# Mutating a nanobody against a Pseudomonas Ig-like domain protein

The surface this nanobody covers is a stretch of beta strands and their adjoining loops, where nonpolar side chains lie among polar and charged ones. It belongs to a bacterial Ig-like domain-containing protein from Pseudomonas.

Target sequence: MVVLITSVKTAGGQEIPSGGNTPRRTLIFTGRVSVSGLVDIKDGPQGQVLGSAQATAGTPFEVTVNNLDAKKYEFVAVNRDTQDSSEPWVITVT

Starting nanobody: DVQLVESGGGLVQPGGSLRLSCVASGFTFSKYVMGWVRQAPGKGLEWVSYIGRRGLAMYADSVEGRFAISRDNAKNTLYLQMNRLKPEDTAVYYCAKEFTSGSSGSLGGTVIAGQGTQVTVSS

Modelled complex:
């Protein structure tokens, strides 16, 4: 069972790699799951749910997270149905 | 400039094995999800496998259990071990850098910068 975040972009389309930074407060997460389920974006595995979307195996999912604070985030995507968690995607919001 | 150079393709009988390599340059390889996509004659691009920055791997159903993706971040190199090859695996295989959201099709926004490497599985 696998969840991957494959890209993170600003609303304007700028890709932010893991370890990157942005002054923007909305980020759009794209990823994939091996098993369909509801995907949550969190700040760390124990963090609050920042946004969610239903994901279907075989197609990319997209989650928009709004109203981010200026801080360092360790974003993970967690499939709520399987409890699988992605590798972290680290972004500093400035 | 992003450069992706694929190698390791060839002609092989069904049931055979091949190991593909992709050497990357022009970007920080270790910061990106990488993958393999393929294009069979007369068909569109089909994703094969993705591998996360720390090595978490995902496979298309058609290749799971037969193919193994890996990466060596110190060498900027992506690999695909292909076992128990079938005629339907015949395609040009491309190394891909994954970076986009909301793209059309099942592949998403994928950067394919290389020429690919031909894999032909024929009895």

Nothing here is measured: all structures and binding effects are computed predictions. Numbering runs sequentially along each chain and follows no antibody scheme. Each variant is built on the running best, initially the starting nanobody.

## 1. p.Met58Asp

The p.Met58Asp variant is predicted to bind far less tightly than the running best. Binder Met58 rests against target Val2, Leu4, Arg32 and Val33, whereas the aspartate variant cannot be placed reliably. A short, charged side chain probably suits this largely nonpolar patch poorly, even with an arginine nearby. Met58 stays.

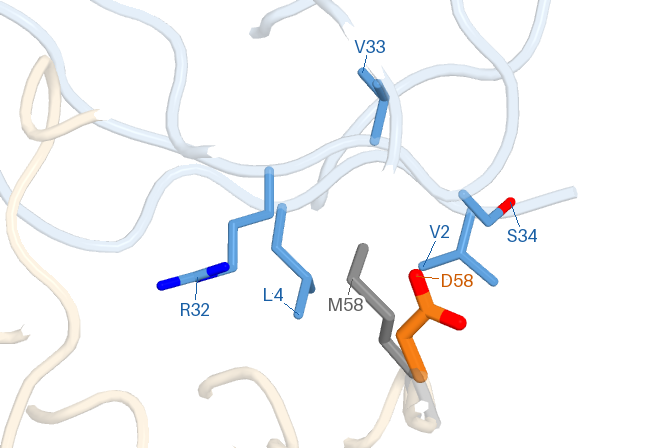
The p.Met58Asp variant is laid onto the earlier pose, with the old side chain gray, the new one orange, and target Val2, Leu4, Arg32 and Val33 blue. In every panel, a dashed line is a polar contact in that particular model; the text follows the consensus of the predictions, so the two can differ.

## 2. p.Glu98Asp

The model suggests that p.Glu98Asp leaves affinity lower than before. Binder Glu98 contacts target Thr6, but the variant's pose is uncertain. Aspartate keeps the charge and is one carbon shorter, so reach may matter here. Glu98 stays.

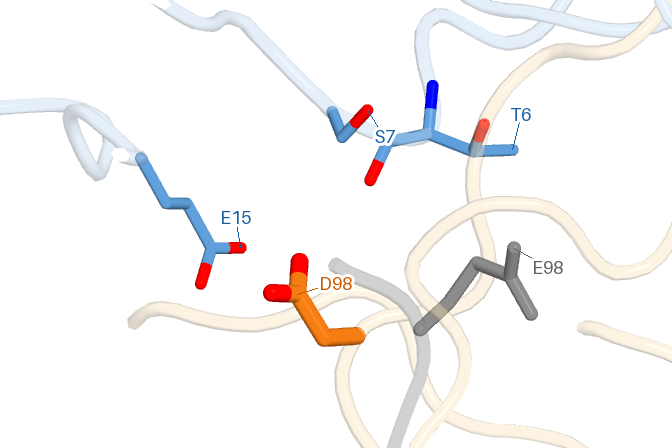
The p.Glu98Asp variant is overlaid on the earlier pose beside target Thr6, Ser7 and Glu15.

## 3. p.Arg53Lys

The binder with p.Arg53Lys is predicted to underperform the running best. Binder Arg53 lies against target Ser18 and Trp89, and hydrogen-bonds through its backbone to target Glu87 and through its side chain to the backbone of target Pro88. Lysine yields no dependable pose, suggesting that positive charge alone cannot stand in for arginine. The mutation is dropped.

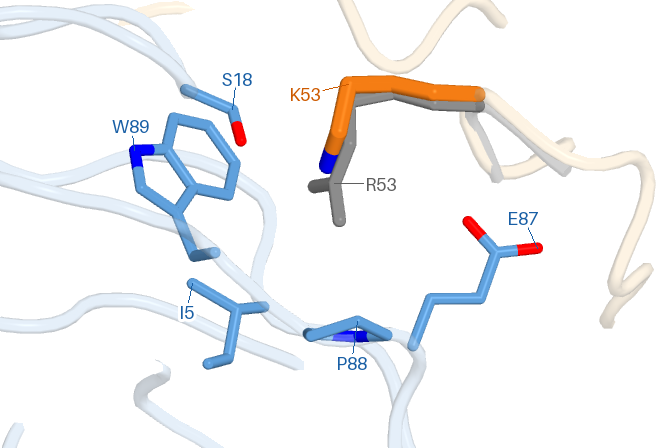
The p.Arg53Lys site is shown with target Ser18, Glu87, Pro88 and Trp89.

## 4. p.Leu56Phe

If p.Leu56Phe is made, the nanobody is expected to bind worse. Binder Leu56 nestles against target Val2, Leu4 and Glu87, with a hydrogen bond from its backbone to that glutamate. The phenylalanine variant has no trustworthy placement; its rigid ring may be too bulky for this space. Leu56 stays.

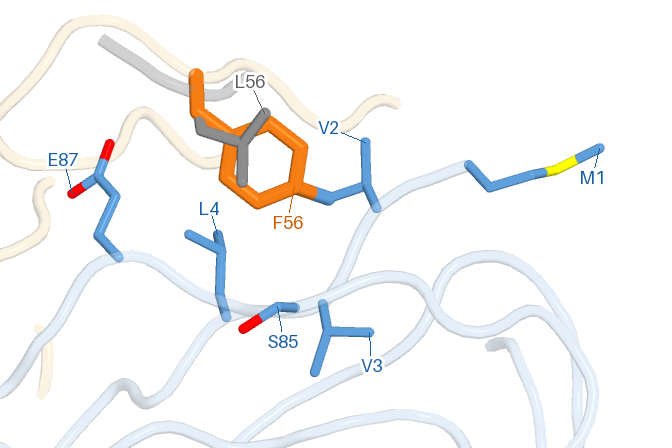
Target Val2, Leu4, Ser85 and Glu87 appear with p.Leu56Phe.

## 5. p.Arg53Leu

According to the prediction, p.Arg53Leu makes the binder better at holding the target. Leucine gives up arginine's contacts with target Ser18 and Pro88 but keeps the backbone hydrogen bond to Glu87 and the packing against Trp89. A nonpolar side chain plausibly suits the tryptophan ring, and avoids the cost of pulling a charge out of water. This variant becomes the running best.

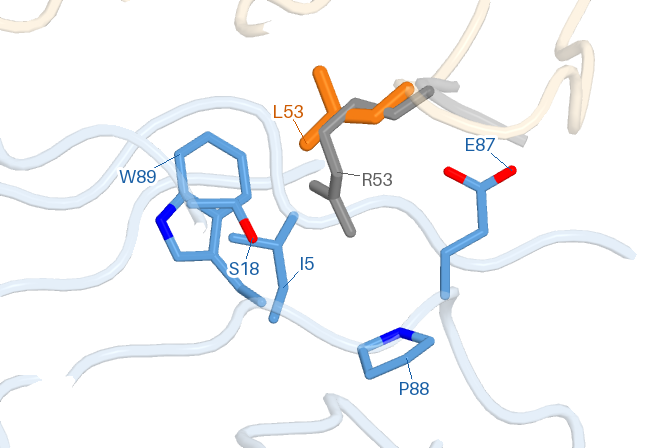
The p.Arg53Leu site is shown with target Ser18, Glu87, Pro88 and Trp89.

## 6. p.Thr100Tyr

The modelled complex with the p.Thr100Tyr variant is about as tight as with the running best. Binder Thr100 only grazes target Ser7, Lys9 and Glu15, while tyrosine settles against Lys9. Aromatic rings can lie along a lysine's carbon chain, but this contact brings no evident advantage. Thr100 stays.

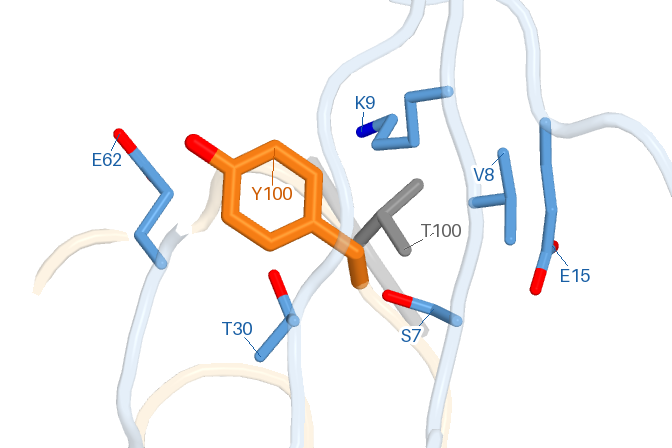
Target Ser7, Val8, Lys9 and Glu15 appear with p.Thr100Tyr.

## 7. p.Leu53Tyr

The model suggests that p.Leu53Tyr lowers affinity. Tyrosine retains the backbone hydrogen bond to target Glu87, touches Ser18, and hydrogen-bonds to both Ser18 and the Pro88 backbone. However, it loses leucine's packing against target Trp89. The new bonds may not repay that loss, since they replace bonds to water. Leu53 stays.

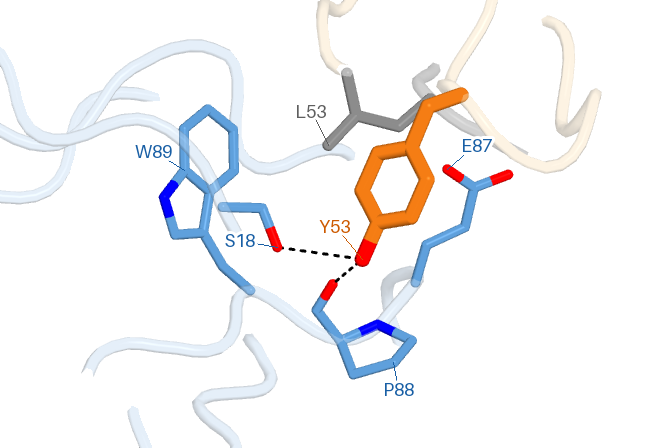
The p.Leu53Tyr site is drawn with target Ser18, Glu87, Pro88 and Trp89.

## 8. p.Thr100Leu

The binder with p.Thr100Leu roughly matches the running best in predicted binding. Threonine's glancing contacts give way to similarly faint ones with target Ser7, Thr30, Arg32 and Pro60. Hydrogen bonds to target Arg32 from binder Tyr50 and the binder's Leu107 backbone disappear, and the contacts do not explain why this has no clear cost. Thr100 stays.

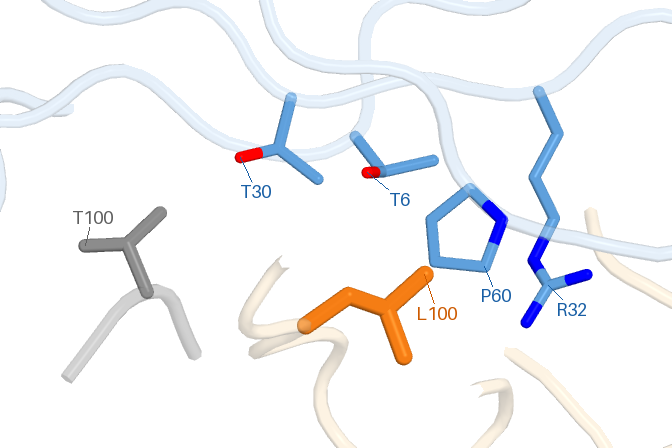
The earlier binder is laid onto the p.Thr100Leu pose, with target Thr6, Thr30, Arg32 and Pro60.

## 9. p.Leu53Met

With p.Leu53Met, the nanobody is expected to bind better. Methionine preserves the backbone hydrogen bond to target Glu87 and the packing against Trp89, and also reaches Ser18. Elsewhere, binder Tyr32 regains a contact with target Pro17 that the starting design has. Methionine's longer, flexible side chain probably spans the serine and tryptophan without bringing arginine's charge. This variant becomes the running best.

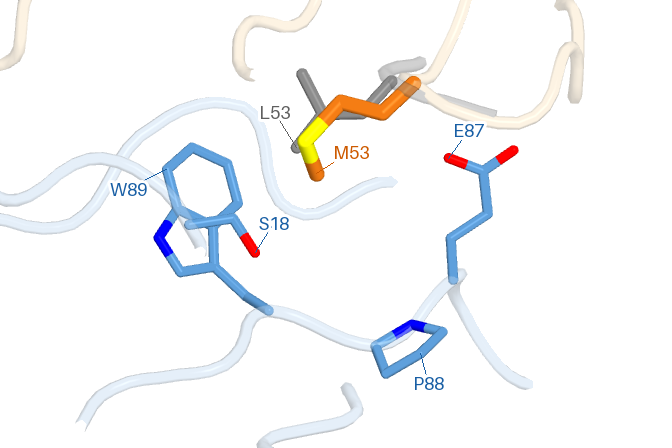
Target Ser18, Glu87, Pro88 and Trp89 appear with p.Leu53Met.

## 10. p.Gly108Asn

According to the prediction, p.Gly108Asn makes the binder no better or worse at holding the target. Binder Gly108 just brushes target Arg32, and asparagine finds no consistent partner on the target. The position seems to contribute little, and Gly108 stays.

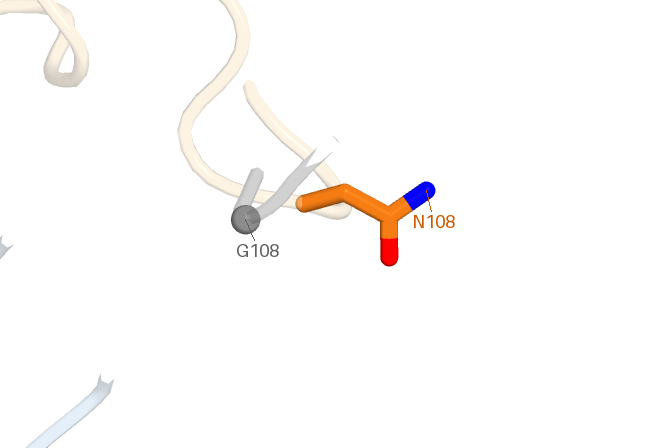
The earlier binder is laid onto the p.Gly108Asn pose, with no target residue near enough to draw.

## 11. p.Ser106Asn

The p.Ser106Asn variant is computed to bind less tightly than the running best. Binder Ser106 lightly touches target Arg32 and Pro60, while asparagine makes no lasting target contact. Such faint contacts do not readily explain the decline, though the larger side chain might alter the binder loop's shape. Ser106 stays.

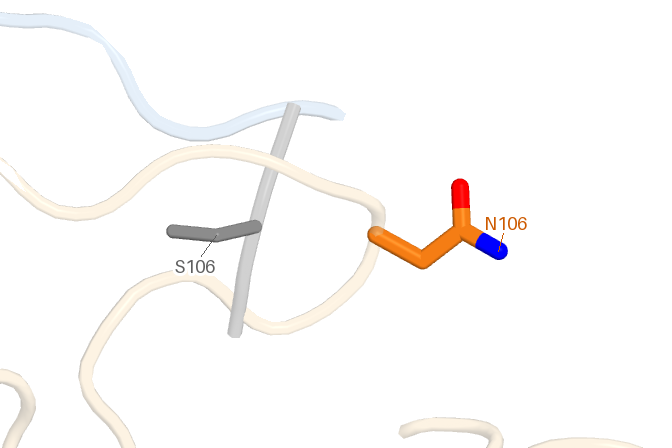
The p.Ser106Asn site is shown, with no target residue close enough to include.

## 12. p.Lys31Gly

The model suggests that p.Lys31Gly leaves affinity higher than before. Binder Lys31 scarcely reaches target Pro17 and Ser18, whereas glycine forms a backbone-to-backbone hydrogen bond with Ser18. Glycine allows backbone angles that other residues disfavor, which may let the loop turn toward the target. This variant, which also carries Met53, becomes the running best.

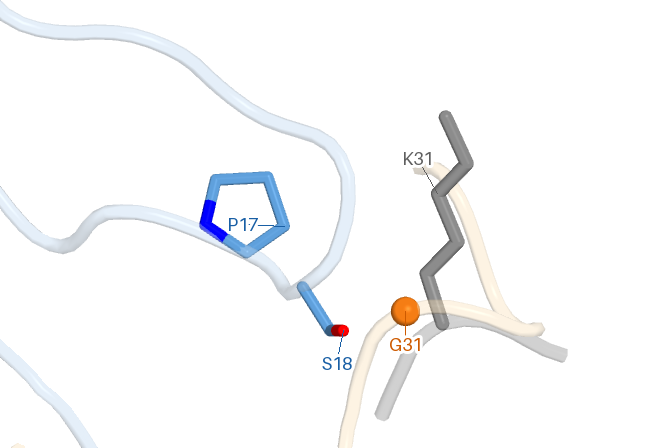
Target Pro17 and Ser18 appear with p.Lys31Gly.

## 13. p.Gly52Ser

The binder with p.Gly52Ser is predicted to fall far short of the running best. Binder Gly52 only skims target Leu4 and Glu87. Serine hydrogen-bonds to Glu87, but the backbones of binder Gly55 and Leu56 lose their bonds to it, and binder Arg54 leaves target Pro88. Farther away, binder Trp47 meets target Arg32, and binder Glu98 presses against target Glu15, bringing like charges together. The added side chain probably disrupts the loop's hold on Glu87, gaining a bond at its neighbors' expense. Gly52 stays.

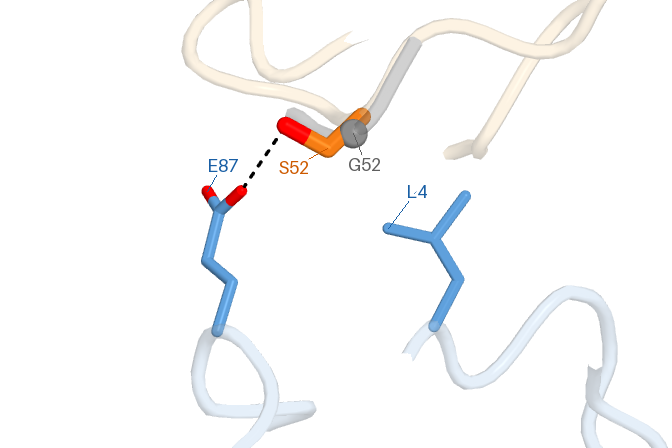
The p.Gly52Ser site is shown with target Leu4 and Glu87.

## 14. p.Tyr32Met

If p.Tyr32Met is made, the nanobody is expected to bind about equally well. Binder Tyr32 lies against target Glu15 and Pro17; methionine keeps both contacts and adds Trp89. The aromatic ring therefore seems dispensable, but the extra contact brings no clear gain. Tyr32 stays.

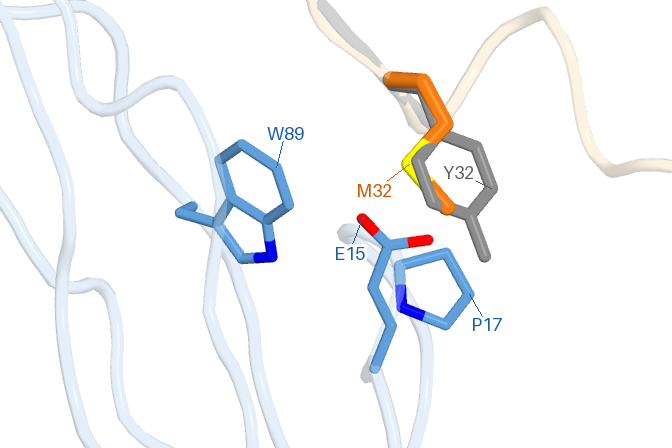
Target Glu15, Pro17 and Trp89 appear with p.Tyr32Met.

## 15. p.Leu56His

According to the prediction, p.Leu56His makes the binder worse at holding the target. Histidine keeps leucine's packing and backbone hydrogen bond with target Glu87 but loses Val2 and Leu4. Together with the phenylalanine result, this suggests that the patch prefers leucine's branched, nonpolar shape to a flat ring. Leu56 stays.

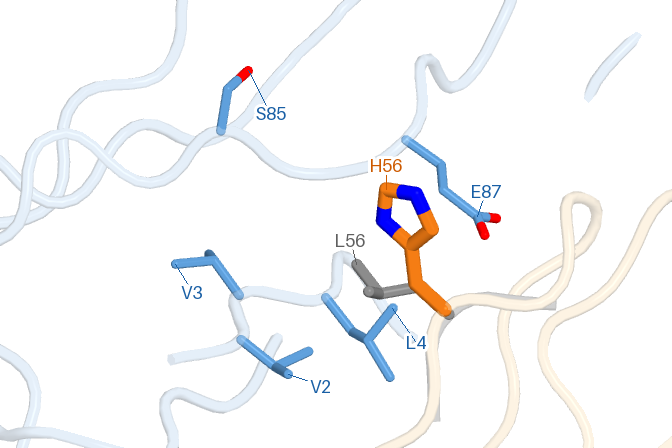
The p.Leu56His site is drawn with target Val2, Leu4, Ser85 and Glu87.

## 16. p.Gly52Leu

The modelled complex with the p.Gly52Leu variant is far less tight than with the running best. Glycine makes only marginal contact with target Leu4 and Glu87, and the leucine variant has no reliable pose. Polar and nonpolar replacements both fare badly, so the likely problem is lack of room or a backbone shape that needs glycine. Gly52 stays.

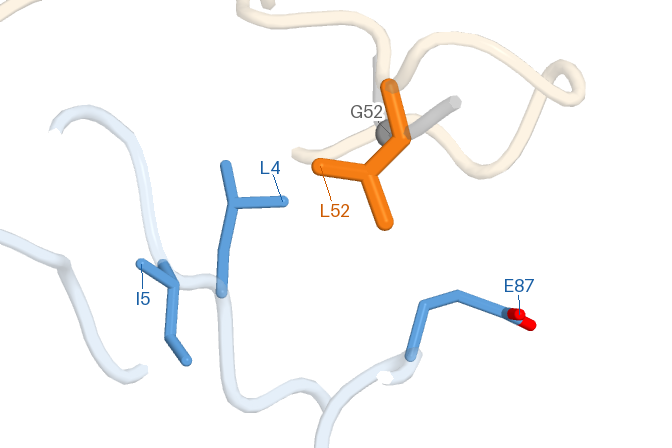
Target Leu4, Ile5 and Glu87 appear with p.Gly52Leu.

## The overall best and what the target favors

The best design is variant 12, which differs from the start by p.Lys31Gly and p.Arg53Met. It is predicted to bind far better than the starting nanobody, with moderate confidence in the modelled interface.

Final nanobody: DVQLVESGGGLVQPGGSLRLSCVASGFTFSGYVMGWVRQAPGKGLEWVSYIGMRGLAMYADSVEGRFAISRDNAKNTLYLQMNRLKPEDTAVYYCAKEFTSGSSGSLGGTVIAGQGTQVTVSS

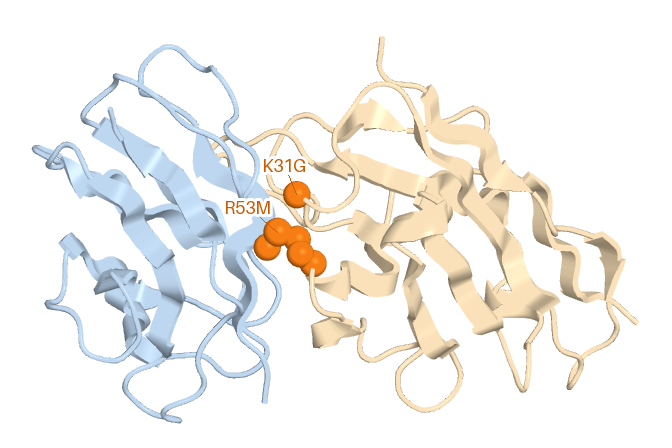
The whole final complex shows the target in pale blue and the binder in pale orange, with side chains that differ from the start as orange spheres.

The predictions favor a binder that holds target Glu87 with the backbone of residues 53 to 56 and keeps glycine at 52. Around this anchor they favor nonpolar, non-aromatic side chains: methionine at 53 against target Ser18 and Trp89, and leucine at 56 and methionine at 58 over target Val2 and Leu4. Glycine is preferred at binder position 31, where the backbone pairs with target Ser18.

In the rest of the final model, binder Tyr50 and the backbones of Ser106 and Leu107 hydrogen-bond to target Arg32, and binder Lys97 forms a salt bridge with target Glu15, although no variant tests these bonds in isolation. Binder Thr100 now lies along target Ser7 to Lys9 and hydrogen-bonds to the lysine, so its earlier tolerance of change may not carry over. Binder positions 32 and 108 accept the replacements tried.

The predictions disfavor serine or leucine at binder position 52 and aspartate at 58 most strongly. They also argue against rings at 56, lysine or tyrosine at 53, a shorter acid at 98 and asparagine at 106. Above all, they favor preserving backbone hydrogen bonds and nonpolar fit over adding side-chain hydrogen bonds that displace them.